User: The target is the translesion error-prone DNA polymerase V autoproteolytic subunit from Allomuricauda.

Target sequence: MTSLKLLPNINCGFPSPAEDFTELRISLDEHFIRDREATFFVRANGHSMEQDGISDGDLLIVDRSIEPYDGCVAVCYVDSEFTVKRVVKKADKVLLVGNRTIEVEEGSELYVWGIVTYAVKKIS

Starting minibinder: RRRREPVEVLEIFEYESEGRRRYLVPVRVGDFNYVYEVVDARDEAEIRARVADFDPDEDAFEIPA

In silico complex, binder last:
Amino acid sequence: MTSLKLLPNINCGFPSPAEDFTELRISLDEHFIRDREATFFVRANGHSMEQDGISDGDLLIVDRSIEPYDGCVAVCYVDSEFTVKRVVKKADKVLLVGNRTIEVEEGSELYVWGIVTYAVKKIS
Amino acid sequence: RRRREPVEVLEIFEYESEGRRRYLVPVRVGDFNYVYEVVDARDEAEIRARVADFDPDEDAFEIPA
Repeated sequence: MTSLKLLPNINCGFPSPAEDFTELRISLDEHFIRDREATFFVRANGHSMEQDGISDGDLLIVDRSIEPYDGCVAVCYVDSEFTVKRVVKKADKVLLVGNRTIEVEEGSELYVWGIVTYAVKKIS
Repeated sequence: RRRREPVEVLEIFEYESEGRRRYLVPVRVGDFNYVYEVVDARDEAEIRARVADFDPDEDAFEIPA
């Protein structure tokens, strides 16, 4: 069981004019996990998704209950490999975008395994 | 060595990559799900035996990203 005290606003300079008289707590797993049975943790390896804010070593939170949508970042199986890409839907094809783009034509096989909802980055 | 919680295999996805047989293995450890990769297992019994030693802090699947 994990919970953290949620602080209201942190202002530079002046104190907040209103004190928070109710202590708010947030459980990290409850905050980041919408569907526990469908949510998986994996590690990112490489640099192909840097433009989408995913760095080597980030912990990815993957939700398999979310239906793929245009612009989502997803764990995909394509060209006999699992990889993370941004899914871009076009009229007659799907683009899998990272530092390189994979074009998936109509009738080609693409398996979207799960949607990446968060990348957790260790800063310190 | 830390105490290890039991590992439950949820699914086994077999595929071939770089000339090797690979298995993407979603697992449950405690309250959370993770993914483990097994390479060159001979059968499901070997997969389950290797997964039983999975440590989520050390062994989580590193997906190309």

Structures and outcomes alike are computed predictions here, not assay measurements.

The first candidate makes the binder edits L24V and I63H. L24, in strand 2, rests on target F82. I63, in strand 4, packs against target V42, V75, F82, T83 and V84 and pairs with the backbone of R43 and N45. Is binding diminished?

Model: Yes, predicted binding is greatly diminished, so the starting design remains the baseline. V24 still meets target F82, but H63 holds no steady contact, and binder Y15 leaves target Y77. A polar histidine probably suits that hydrophobic patch poorly, though L24V may share the blame.

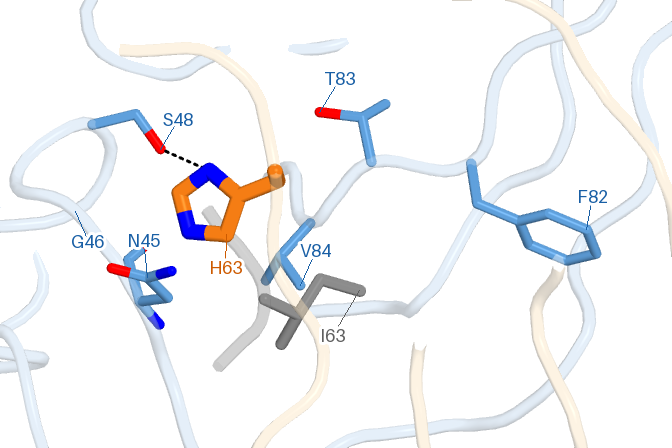
I63H near target N45, G46, S48, F82, T83 and V84, with the old binder laid onto the new pose, the old side chain gray, the new one orange and target residues blue. Throughout, dashed lines are the polar contacts of just the one model drawn; the description keeps to bonds found in a majority of the models.

User: Binder E62, in strand 4, lies against target N45. Is E62D likely to hurt the interaction?

Model: No, the predicted interaction stays about the same, and so E62 is kept. D62 still touches target N45, suggesting that a shorter acid serves equally well.

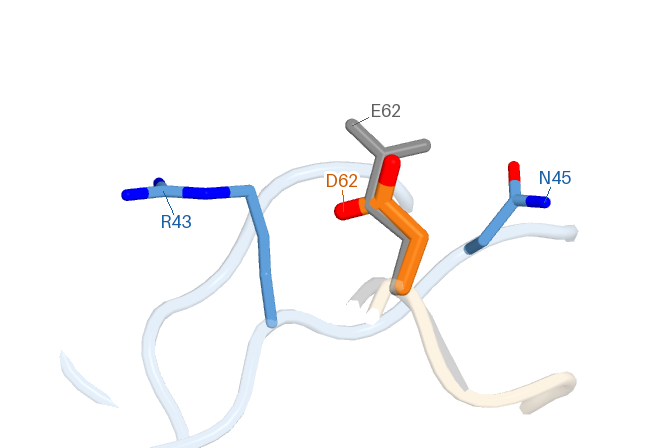
E62D beside target R43 and N45.

User: Binder V35, in strand 3, contacts target F40, V42 and W113 and pairs with the backbone of F41. Does V35L bind better or worse than the baseline?

Model: Better, by prediction, and it becomes the baseline. L35 keeps the same partners, while binder F61 gains packing against target F41, V42 and R43, and binder I63 loses target T83 and V84. The larger side chain may shift how the neighboring segment settles.

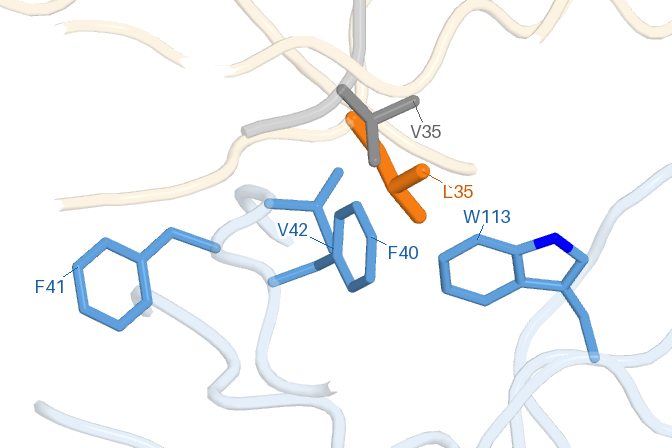
V35L among target F40, F41, V42 and W113.

User: Binder L24 leans on target F82. Predict the consequence of L24I for target engagement.

Model: Weaker engagement is expected, so L24 stays. I24 also touches target F82, so the contacts don't explain the drop; branching nearer the backbone may fit less comfortably.

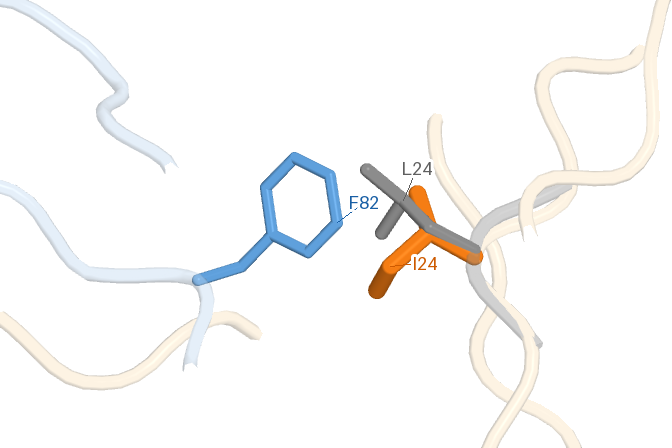
L24I next to target F82.

User: Binder L24 meets target F82, while binder F61, in a loop, covers target F41, V42, R43 and L59. Does L24Y with F61L do anything to binding?

Model: Yes, it sharply weakens predicted binding, and both edits are dropped. The binder can't be placed reliably on the target. Crowding by tyrosine or loss of the phenylalanine ring could be responsible.

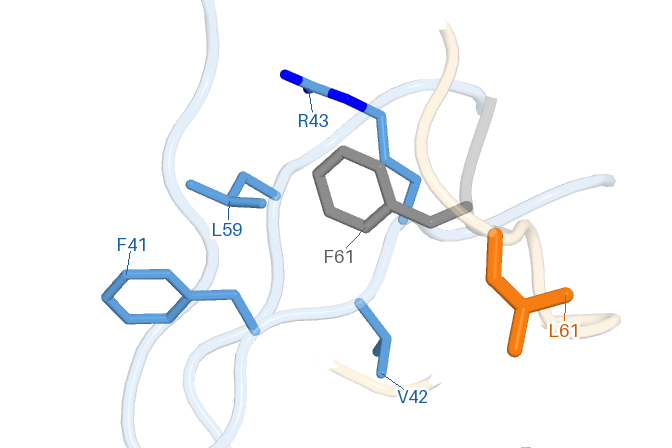
F61L with target F41, V42, R43 and L59.

User: Binder R28, in strand 2, forms a salt bridge with target E37. Can R28I, together with F61L in that same loop, out-bind the baseline?

Model: No, it is predicted to fall far short, and the baseline stands. The binding position is again uncertain. Isoleucine cannot form the salt bridge, but that cost can't be separated from the effect of F61L.

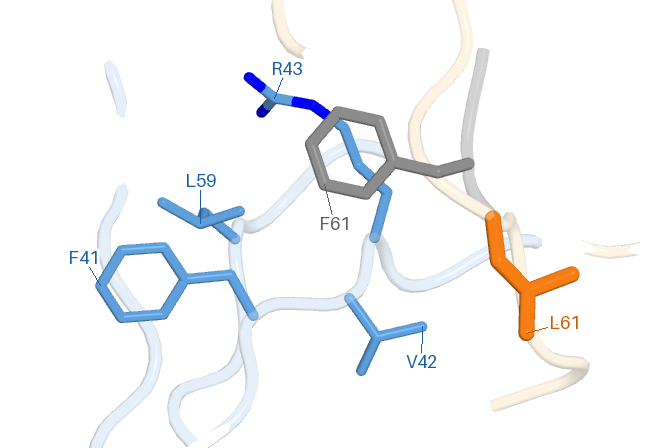
F61L alongside target F41, V42, R43 and L59.

User: Binder E16, in strand 1, only grazes target S80. Is binding diminished in the E16D candidate?

Model: Yes, modelled binding is much diminished, so E16 stays. D16 brushes target Y77 and S80. Binder F61 loses target F41 and L59, while binder I63 regains target T83 and V84. These shifts don't readily explain so large a drop; aspartate's poor fit to strands may contribute.

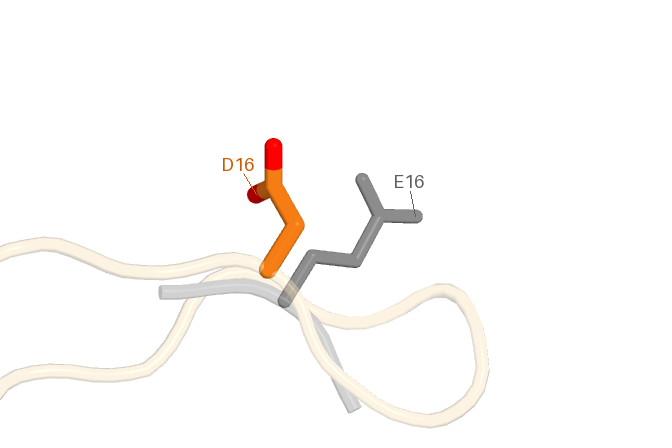
E16D, with no target residue near enough to draw.

User: Binder S17, in strand 1, lightly touches target S80 and E81, and binder F61 covers the patch around target V42. Is S17E with F61L likely to hurt?

Model: Yes, it is expected to hurt badly, and neither edit is kept. E17 presses against the like-charged target E81. L61 retains its backbone bond to target R43 but packs only against V42. Repulsion and thinner packing may both contribute.

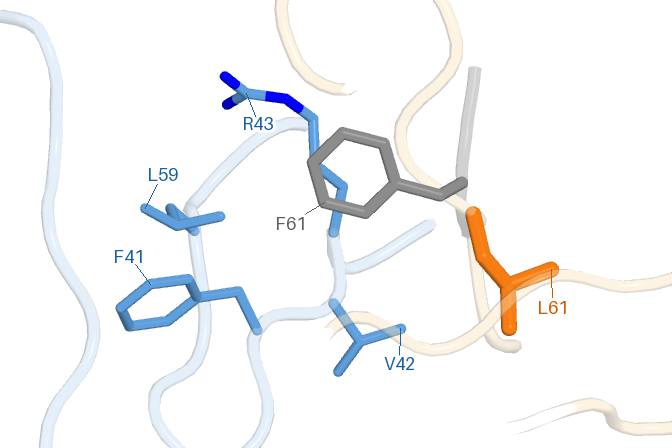
F61L shown against target F41, V42, R43 and L59.

User: Tell me whether F61W alone, enlarging the ring that lies on target F41, V42, R43 and L59, leaves binding better or worse.

Model: Worse, in the prediction, so F61 remains. W61 keeps those partners and binder I63 regains target T83, so the contacts offer no clear cause. The bulkier ring may sit awkwardly.

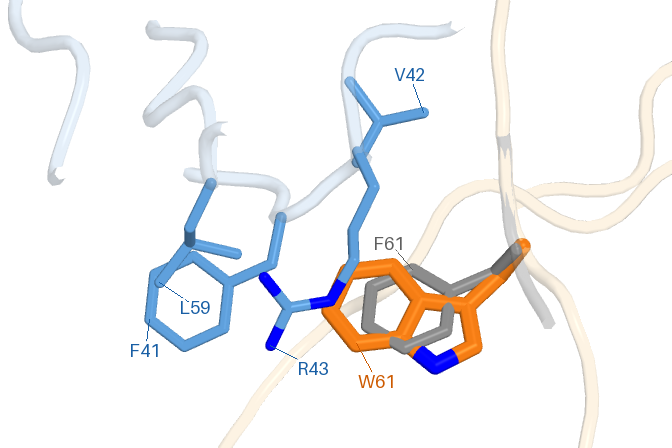
F61W near target F41, V42, R43 and L59.

User: Binder Y15, in strand 1, contacts target Y77, E81 and F82. Binder N33, in strand 3, hydrogen-bonds to the target backbone at R36, E37 and T39. What do Y15I and N33D together mean for engagement?

Model: Far weaker engagement is predicted, and the baseline holds. No dependable bound arrangement emerges. Lost aromatic packing, lost hydrogen bond donation or both could account for it.

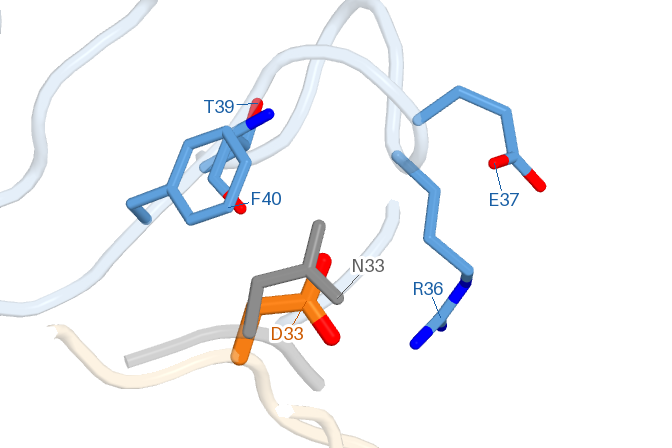
N33D beside target R36, E37, T39 and F40.

User: Binder L35 sits on target F40, V42 and W113, while binder A60, in a loop, has no lasting target contact. Does L35V with A60I change binding at all?

Model: Yes, it strengthens predicted binding, and this becomes the baseline. V35 keeps the same partners, and I60 reaches target V42. Binder I63 regains target T83 and V84, while binder F61 gives up packing on target F41, V42 and R43. Since V35 restores the starting residue, the gain over the start belongs to A60I, probably through added hydrophobic contact.

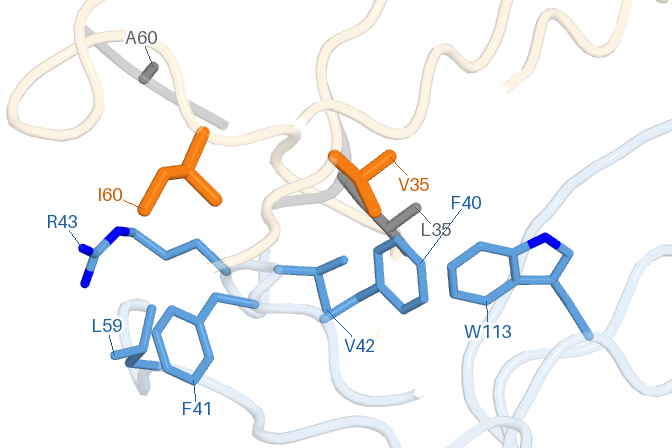
L35V and A60I among target F40, F41, V42, R43, L59 and W113.

User: Binder L24 now touches target F82 and W113. Can L24K out-bind the baseline?

Model: No, its computed binding falls short, so L24 stays. K24 keeps target F82, but both it and binder P26 lose target W113. A flexible, charged side chain probably fits this aromatic surface less well than leucine.

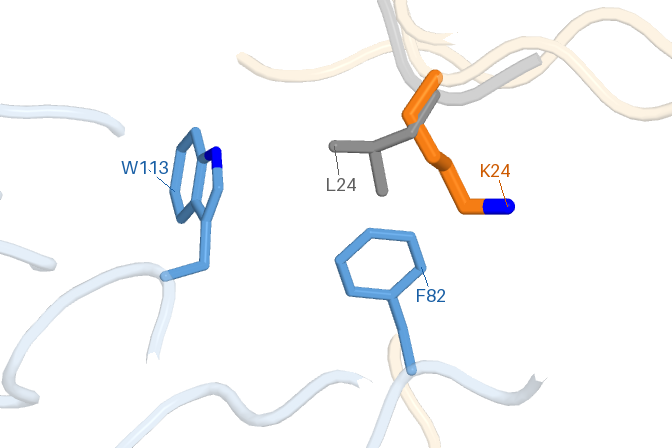
L24K with target F82 and W113.

User: Binder E62 still rests on target N45. Does E62D diminish binding on this baseline?

Model: No, predicted binding is about level, and the edit isn't adopted. D62 keeps target N45 and adds a salt bridge to R43. Competition from water may leave that bridge worth little.

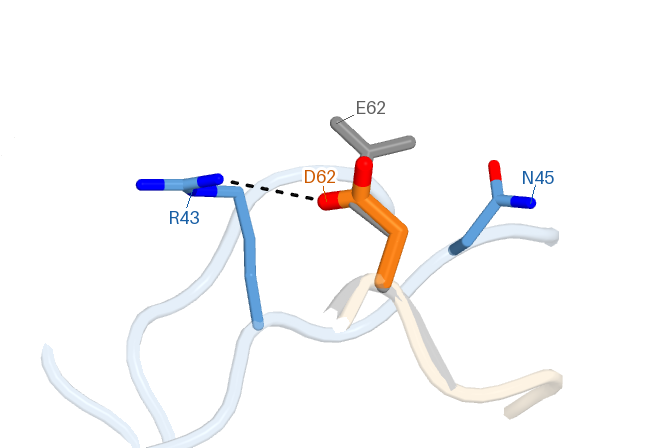
E62D near target R43 and N45.

User: Binder I60 packs against target V42. Is I60G likely to hurt the interaction?

Model: Yes, the predicted harm is large, and I60 is retained. G60 makes no stable target contact. Glycine removes the hydrophobic side chain and may also loosen the loop.

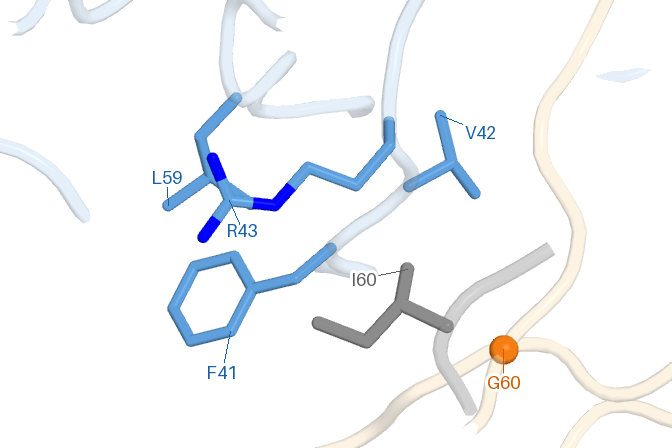
I60G beside target F41, V42, R43 and L59.

User: Binder N33 bonds to the backbone of target R36, E37 and T39. Is binding better or worse with N33D alone?

Model: Worse, as modelled, so N33 stays. D33 still touches target F40 and pairs with F41, but the bonds to R36, E37 and T39 disappear. The likely reason is that asparagine's amide can donate hydrogen bonds to backbone carbonyls, whereas aspartate's carboxylate cannot.

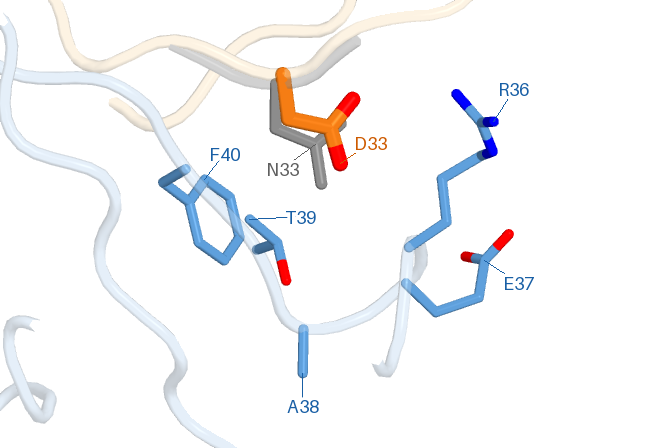
N33D with target R36, E37, A38, T39 and F40.

User: Binder L10, in a loop, touches target F40, and binder Y34, in strand 3, touches target F41. Predict the consequence of L10F with Y34F.

Model: Essentially no change in engagement is expected, and the baseline stays. Both phenylalanines keep the old partners, and binder F13 picks up target Y111. The tyrosine hydroxyl looks dispensable, although the edits could offset each other.

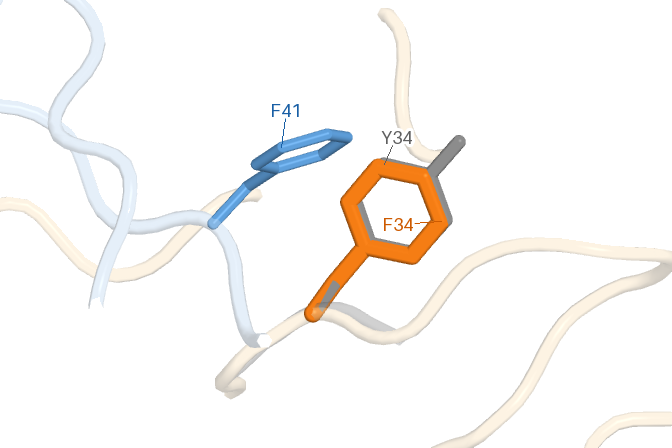
Y34F against target F41.

User: Which design comes out best overall?

Model: The starting design with A60I alone, which has a confidently modelled interface and is predicted to bind far better than the start.

Final sequence: RRRREPVEVLEIFEYESEGRRRYLVPVRVGDFNYVYEVVDARDEAEIRARVADFDPDEDIFEIPA

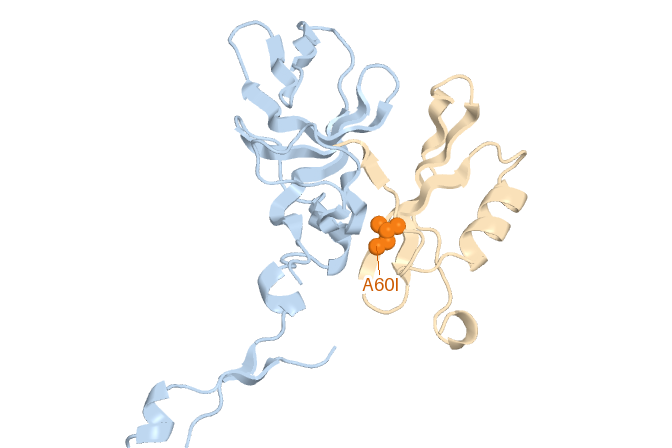
The whole final complex, with the target pale blue, the binder pale orange and the side chain changed by A60I as orange spheres.

User: What does this target want from a binder?

Model: The predictions favor backbone pairing flanked by well-fitted hydrophobic side chains. Binder N33 and V35 pair with target F41, and the binder's tail, from F61 to A65, bonds to the target backbone around R43, N45 and V84.

On the binder, they favor isoleucine at 60 to reach target V42, and asparagine at 33 to bond with the target backbone. Leucine at 24 suits target F82 better than isoleucine or lysine. Position 35 accepts valine or leucine against target F40, V42 and W113; leucine helps alongside A60 but is untested with I60. Binder F61 beats tryptophan, and E16 is worth keeping despite scant contact. Hydrophobic I63, aromatic Y15 and the R28 salt bridge also look useful, though each is only changed in a paired edit.

The predictions argue against glycine at binder position 60, aspartate at 16 or 33 and, less certainly, leucine at 61 or another acid beside target E81. An extra salt bridge from position 62 brings no clear predicted gain.